Q: A lysine is the most distinctive residue of this site, and it sits in a strand of the target. What surrounds it when the binder docks? The target is a DUF4333 domain-containing protein from Mycobacteriaceae, and the binder is a 67-residue minibinder.
Target sequence: MTTTRKLGAAALIATGLLSFGMSGCSSKEDKKAADDKKSSTSSAPSMSAADLQKSLANRISTATPPQSITCPGDLIGEVGKTEACEVMVNDTTSVQANVTVTGVNGSNIQYDFTPSMTQAQLEKAFSANVSADVTCDAGLDGRVGSSTTCQVSKDGTTDSTTVSVSKVQGLYMSLSTSQS
Starting binder sequence: ELLDYEIEMFPGLNVSFVRDKNGKYYFSESGNINLYDKEKKEQGREVSEEEFEKLKKEYDEEFEKLQ

A: The lysine is target Lys167. In the starting model, binder Glu8 and Asp60 form salt bridges with it, binder Phe63 lies against it, and binder Lys56 brings a like charge close. Nearby, the target offers greasy surface at Phe126, Met173 and Leu175, several serines, and an acidic Asp159. Structures and binding effects alike are computed, from how a prediction model scores the interface; nothing here is measured.

Q: The first step changes two binder loop positions: proline 11 to leucine and glutamine 67 to asparagine. What happens?

A: The modelled interaction gets stronger, and both mutations enter the working design. Pro11 only grazes target Thr93 and Met173. Leu11 rests against Thr93, Met117 and Leu175, and its backbone pairs with that of Met173. Asn67 settles against target Ile60 and Ser61, with a backbone hydrogen bond to Ser61, where Gln67 had only light contacts. Leucine's freer backbone may help, since proline restricts hydrogen bonding, but the two effects aren't separated.

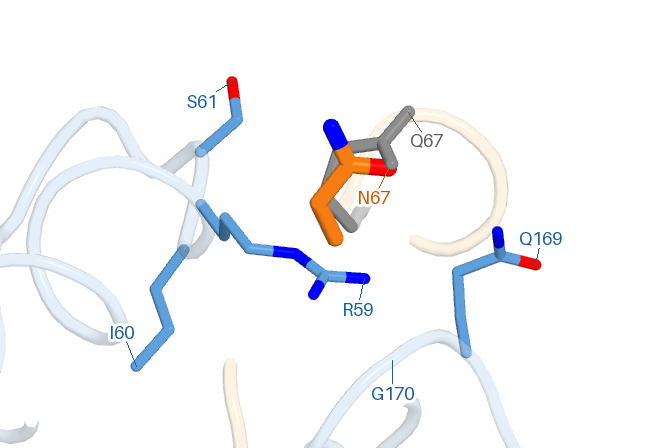
Glutamine 67 to asparagine near target Ile60, Ser61 and Gln169, with the old side chain gray, the new one orange and the target's residues blue. These views use one predicted model apiece and draw its polar contacts as dashes; the text follows the consensus of the predictions, so the two can differ.

Q: Next, glutamate 8 to aspartate in the first strand, with leucine 35 to phenylalanine in a loop. Does the acid's length matter?

A: Predicted affinity decreases, so the working design stays as it was. Glu8 hydrogen-bonds to target Ser166 and Ser174 and forms a salt bridge with Lys167. Asp8 keeps none of these and bonds to Ser176 instead. Phe35, like Leu35, only brushes target Val130. The shorter acid probably reaches Lys167 less well, though the mutations were tested together.

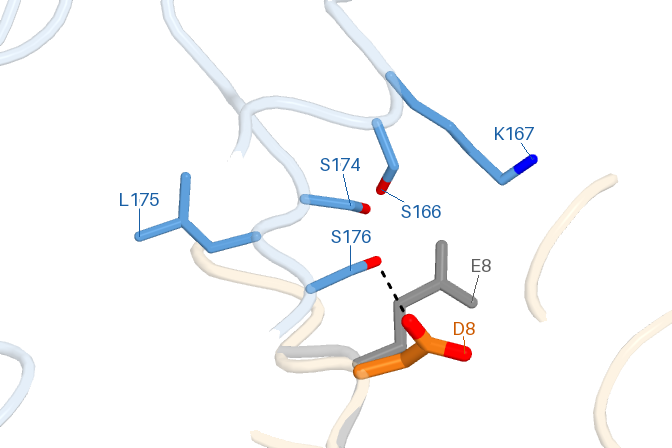
Glutamate 8 to aspartate beside target Ser166, Lys167, Ser174 and Ser176.

Q: Three loop mutations come together in the next step: leucine 3 to asparagine, asparagine 32 to isoleucine and asparagine 34 to aspartate. How do they fare?

A: Predicted binding is improved, and all three are carried forward. Leu3 makes only slight contact with the target, whereas Asn3 hydrogen-bonds to the backbone of Ser160 and lies against Gln179. Ile32 still just skims Ala128 and Asn129. Asp34 gives up a hydrogen bond to target Ser131 but gains a salt bridge with Lys154. That pairing of opposite charges is a plausible contributor; the step cannot say which mutation matters most.

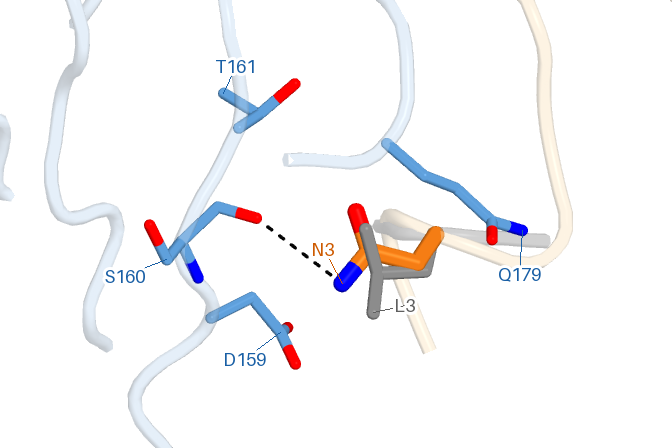
Leucine 3 to asparagine near target Asp159, Ser160 and Gln179.

Q: What if asparagine 3 goes back to leucine, while glutamate 64 in the helix becomes serine?

A: Predicted binding is unchanged, and the working design keeps Asn3 and Glu64. Leu3 loses the hydrogen bonds to target Ser160 and Gln179, yet no clear penalty follows. Position 64 grazes Gln169 with either side chain. Asn3's polar contacts therefore look dispensable, unless the serine offsets their loss.

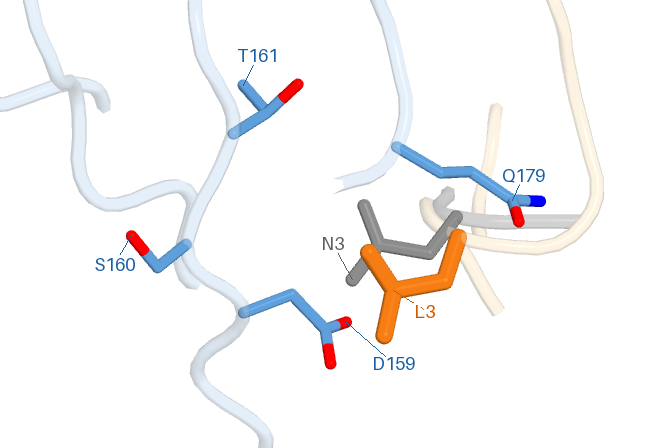
Asparagine 3 to leucine near target Asp159, Ser160 and Gln179.

Q: The next step combines leucine 11 to glutamine, isoleucine 33 to leucine and, in the helix, phenylalanine 63 to aspartate. What does the model make of it?

A: It underperforms in silico by a wide margin, and the working design stands. The model finds no reliable placement for this variant, so its new contacts can't be read. Before the change, Leu11 lies against target Thr93, Met117 and Leu175, Ile33 pairs its backbone with Asn129, and Phe63 covers Lys167, Tyr172 and Met173. Putting polar or charged groups at two greasy contacts is a likely cost, but the blame can't be divided.

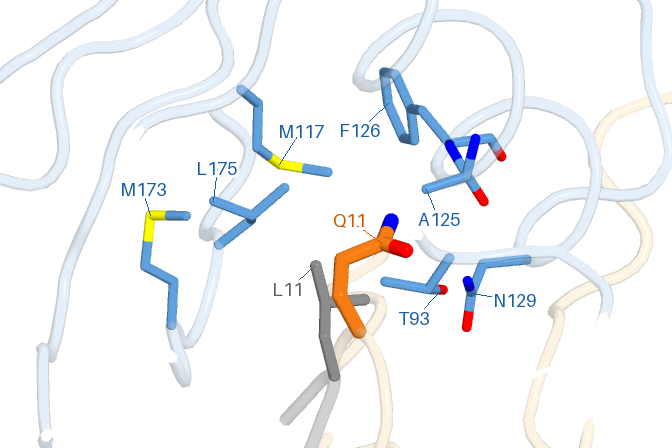
Leucine 11 to glutamine, with the variant laid onto the earlier design's pose, near target Thr93, Met117, Met173 and Leu175.

Q: Now asparagine 3 to lysine, phenylalanine 63 to leucine and asparagine 67 to glutamine. Is a smaller greasy residue enough at 63?

A: As a set, the three leave the predicted affinity about level, and none is adopted. Leu63 still rests against target Lys167, Gln169 and Tyr172, though it loses Val168 and Met173. Lys3 keeps a backbone hydrogen bond to Gln179, and Gln67 pairs its backbone with Ser61. Leucine remains hydrophobic, which may be why this helix position tolerates it here.

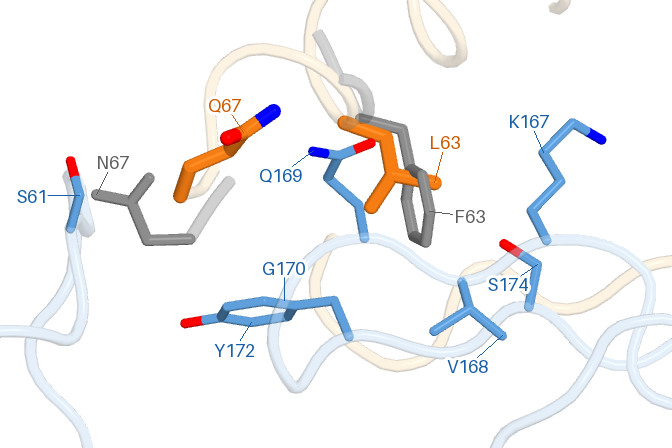
Asparagine 67 to glutamine and phenylalanine 63 to leucine near target Ser61, Lys167, Gln169 and Tyr172.

Q: Methionine 9 to phenylalanine in the first strand comes next, with isoleucine 32 to serine in a loop. What changes?

A: There is no clear shift in predicted binding, and the working design is retained. Met9 sits against target Phe126, Asn129 and Leu175; Phe9 keeps only Asn129 from that packing, but its backbone still pairs with Leu175. Ser32 now rests on Asn129. The preserved backbone pairing may help hold the level.

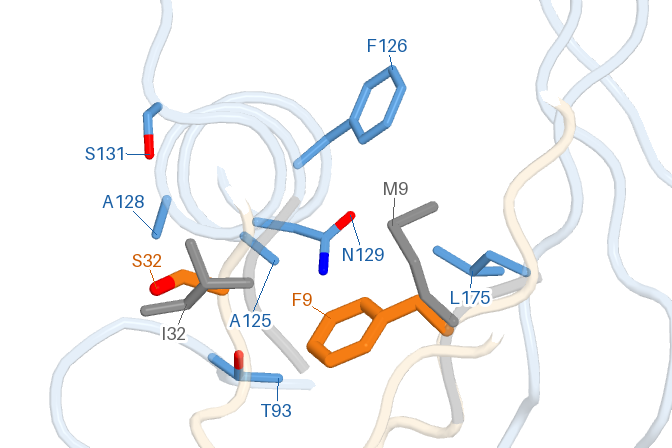
Methionine 9 to phenylalanine and isoleucine 32 to serine near target Phe126, Asn129 and Leu175.

Q: Consider asparagine 3 to leucine, glutamate 8 to alanine and phenylalanine 63 to leucine together. Can the strand do without its acid?

A: This combination is expected to reduce affinity greatly, so it is set aside. Ala8 has no hydrogen bond to Ser166 and no salt bridge with Lys167, and the whole pose shifts. Leu3 and Leu63 each appeared earlier in sets that held level, so suspicion falls on the lost charge at position 8, without proof.

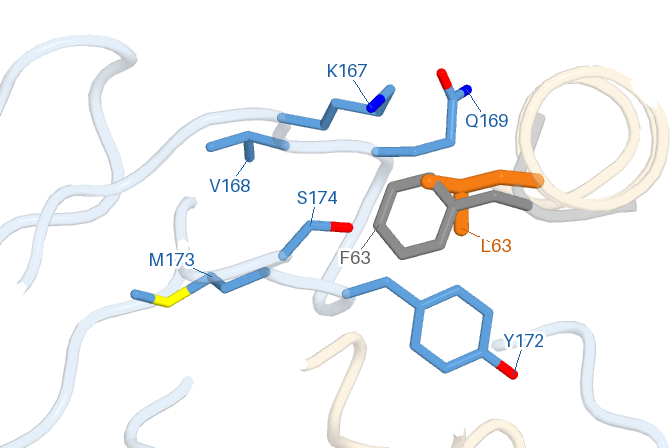
Phenylalanine 63 to leucine near target Lys167, Gln169, Tyr172 and Met173.

Q: A single mutation follows, in the loop near the binder's start: leucine 2 to phenylalanine. What does it do?

A: It outperforms the working design in silico and replaces it. Leu2 touches target Val152, Asp159 and Thr161. Phe2 keeps those contacts and adds Phe126, Val130 and Thr177, despite losing a backbone hydrogen bond to Asp159. The larger aromatic ring probably covers more of this mostly greasy patch, and here the gain belongs to one mutation.

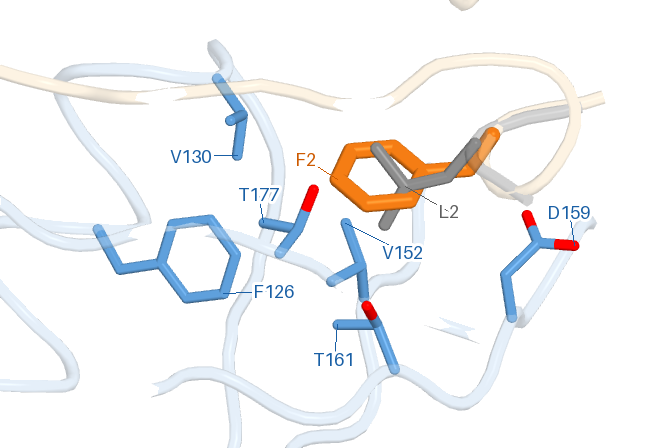
Leucine 2 to phenylalanine near target Phe126, Val130, Val152 and Asp159.

Q: With Phe2 in place, what of phenylalanine 10 to glycine in the first strand and lysine 56 to valine in the helix?

A: The modelled interaction gets much weaker, and both are dropped. Phe10 lies against target Lys167 and Ser174, while Gly10 offers only faint contact with Met173 and Ser174. Val56 removes a like charge near Lys167, which ought not to hurt by itself. Losing the aromatic side chain is the likelier cause, though the pair was never split.

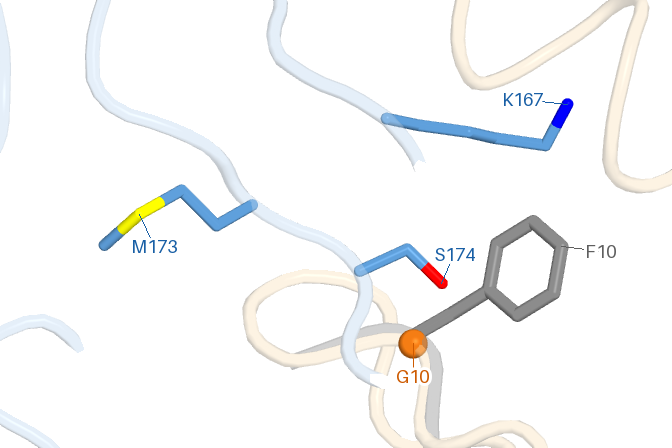
Phenylalanine 10 to glycine near target Lys167, Met173 and Ser174.

Q: Then glutamate 6 to arginine and glutamate 8 to phenylalanine in the first strand, plus lysine 65 to glutamine in the helix?

A: Predicted affinity decreases sharply; the working design is untouched. Phe8 merely brushes target Leu175, giving up the serine hydrogen bonds and the Lys167 salt bridge. Arg6 gains a backbone pairing with Leu175, but the pose shifts and Phe2 leaves Phe126. Residue 65 has no steady contact either way. An uncharged ring cannot replace the acid's salt bridge, a probable part of the loss.

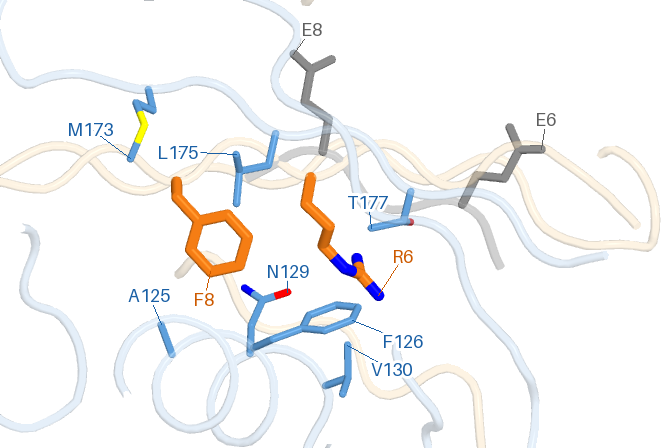
Glutamate 8 to phenylalanine and glutamate 6 to arginine, with the old binder laid onto the new pose, near target Phe126, Asn129, Leu175 and Thr177.

Q: What about reversing the charge, with glutamate 8 to lysine, and glutamate 64 to arginine alongside?

A: Predicted binding is greatly reduced, so neither is kept. Lys8 has only loose contacts around target Ser166 and Ser174, and Arg64 places another positive charge near Lys167. Phe10 also loses its hold on that lysine. Repulsion between like charges is the natural inference, with two mutations contributing to it.

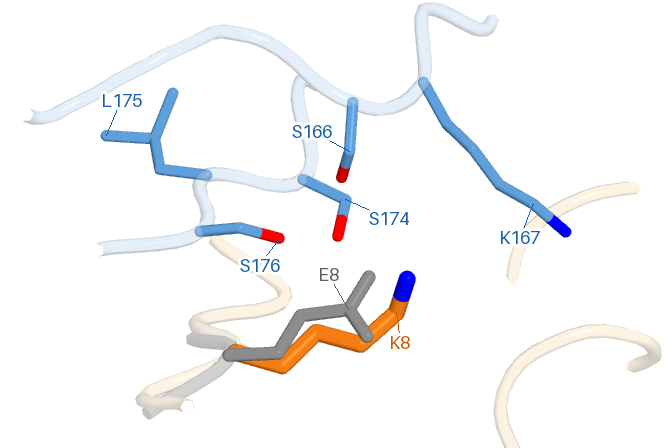
Glutamate 8 to lysine near target Ser166, Lys167, Ser174 and Leu175.

Q: Target Asp159 is acidic. Does phenylalanine 2 to arginine exploit it, with glutamate 64 to aspartate?

A: Not by this prediction: the pair underperforms badly, and Phe2 stays. Arg2 does form a salt bridge with Asp159, and Asp64 forms one with Lys167. But Arg2 abandons Phe126, Val130 and Val152. The new charge pairs apparently don't repay that lost greasy contact.

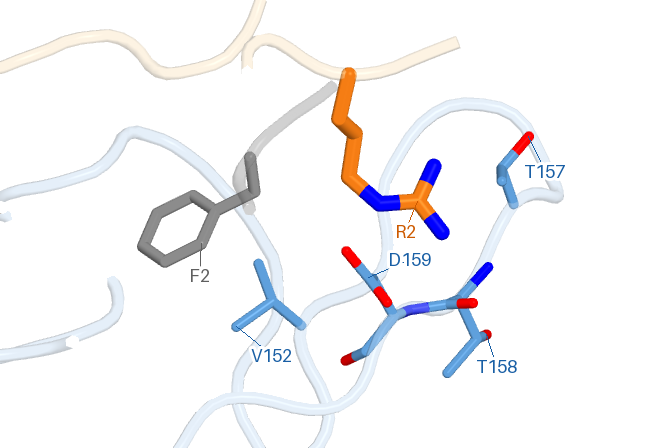
Phenylalanine 2 to arginine, with the old binder laid onto the new pose, near target Val152, Thr157 and Asp159.

Q: Methionine 9 to phenylalanine returns, this time alone. Is the ring an advantage?

A: Neither advantage nor harm: predicted binding is unchanged, and Met9 remains. Phe9 exchanges target Leu175 for Val130 in its packing while keeping Phe126, Asn129 and the backbone pairing with Leu175. Both side chains are hydrophobic, which plausibly explains the tie.

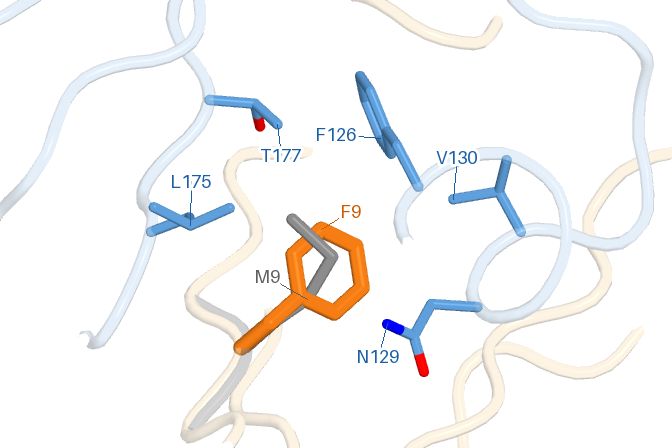
Methionine 9 to phenylalanine near target Phe126, Asn129, Val130 and Leu175.

Q: Next come three loop mutations: phenylalanine 2 to histidine, isoleucine 33 to leucine and tyrosine 36 to threonine. How does the model respond?

A: It predicts a large loss of affinity, and the working design holds. His2 finds no steady contact. Tyr36 had rested against target Val152, Lys154 and Thr157 and hydrogen-bonded to Asp159; Thr36 only skims Ser131. Leu33 loses the backbone pairing with Asn129. Less aromatic coverage probably hurts, but the shares are unknown.

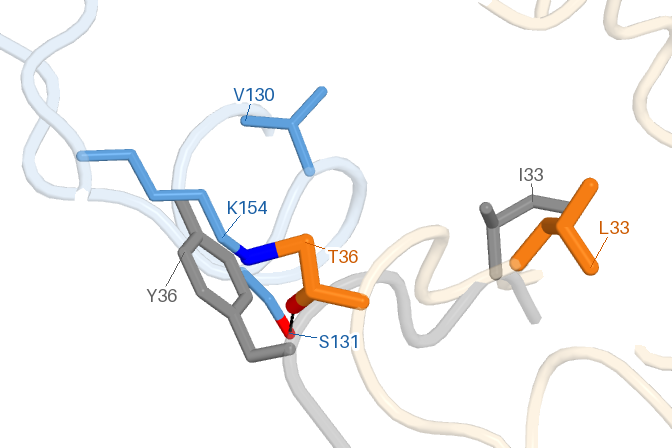
Tyrosine 36 to threonine and isoleucine 33 to leucine, with the old binder laid onto the new pose, near target Val130, Ser131 and Lys154.

Q: And glutamate 8 to lysine on its own?

A: This single mutation is expected to reduce affinity greatly, so Glu8 stays. Lys8 loses the hydrogen bonds to target Ser166 and Ser174 and the salt bridge with Lys167. Glu64 picks up a salt bridge with Lys167, without rescuing the prediction. Like charges facing each other are the likely problem.

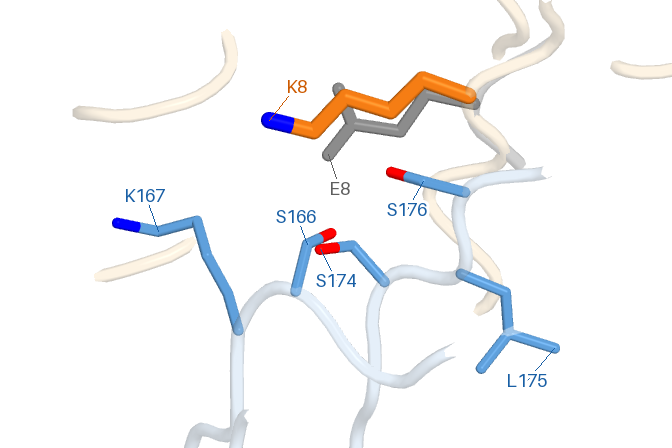
Glutamate 8 to lysine near target Ser166, Lys167, Ser174 and Leu175.

Q: Which design is the overall best?

A: The one formed when Phe2 joined the working design. It also carries Asn3, Leu11, Ile32, Asp34 and Asn67, and its predicted binding is far better than the starting design's.
Final binder sequence: EFNDYEIEMFLGLNVSFVRDKNGKYYFSESGIIDLYDKEKKEQGREVSEEEFEKLKKEYDEEFEKLN

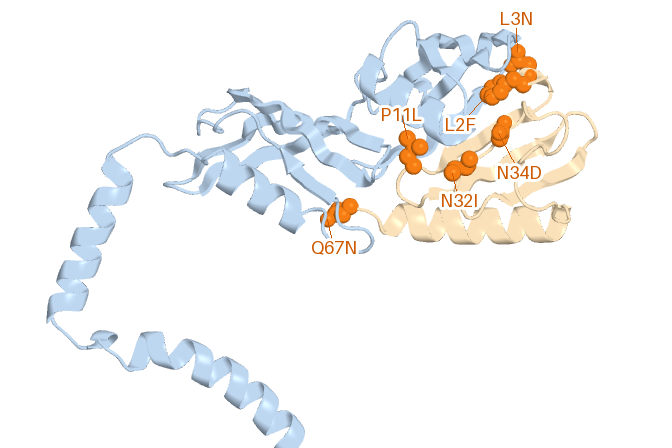
The whole final complex, with the target pale blue, the binder pale orange and the side chains that differ from the start shown as orange spheres.

Q: So what does this target want from a binder?

A: The predictions favor an acid facing target Lys167, with glutamate at position 8. Lysine alone there is heavily penalized, and aspartate, alanine and phenylalanine all appear in losing sets. Asp60 also pairs with Lys167 but was never varied. At position 2, they favor a large aromatic against Phe126, Val130 and Val152; arginine and histidine there belong to sets that lose badly.

Hydrophobic side chains suit positions 9, 11 and 63. Methionine and phenylalanine tie at 9, and leucine at 63 can hold level. Phe10 and Tyr36 look worth keeping, though their replacements were tested only in company. Asp34, opposite target Lys154, came with a gain but is likewise unisolated. Position 3 seems permissive. The main things to avoid are positive charge beside Lys167 and polar replacements where greasy side chains cover the target.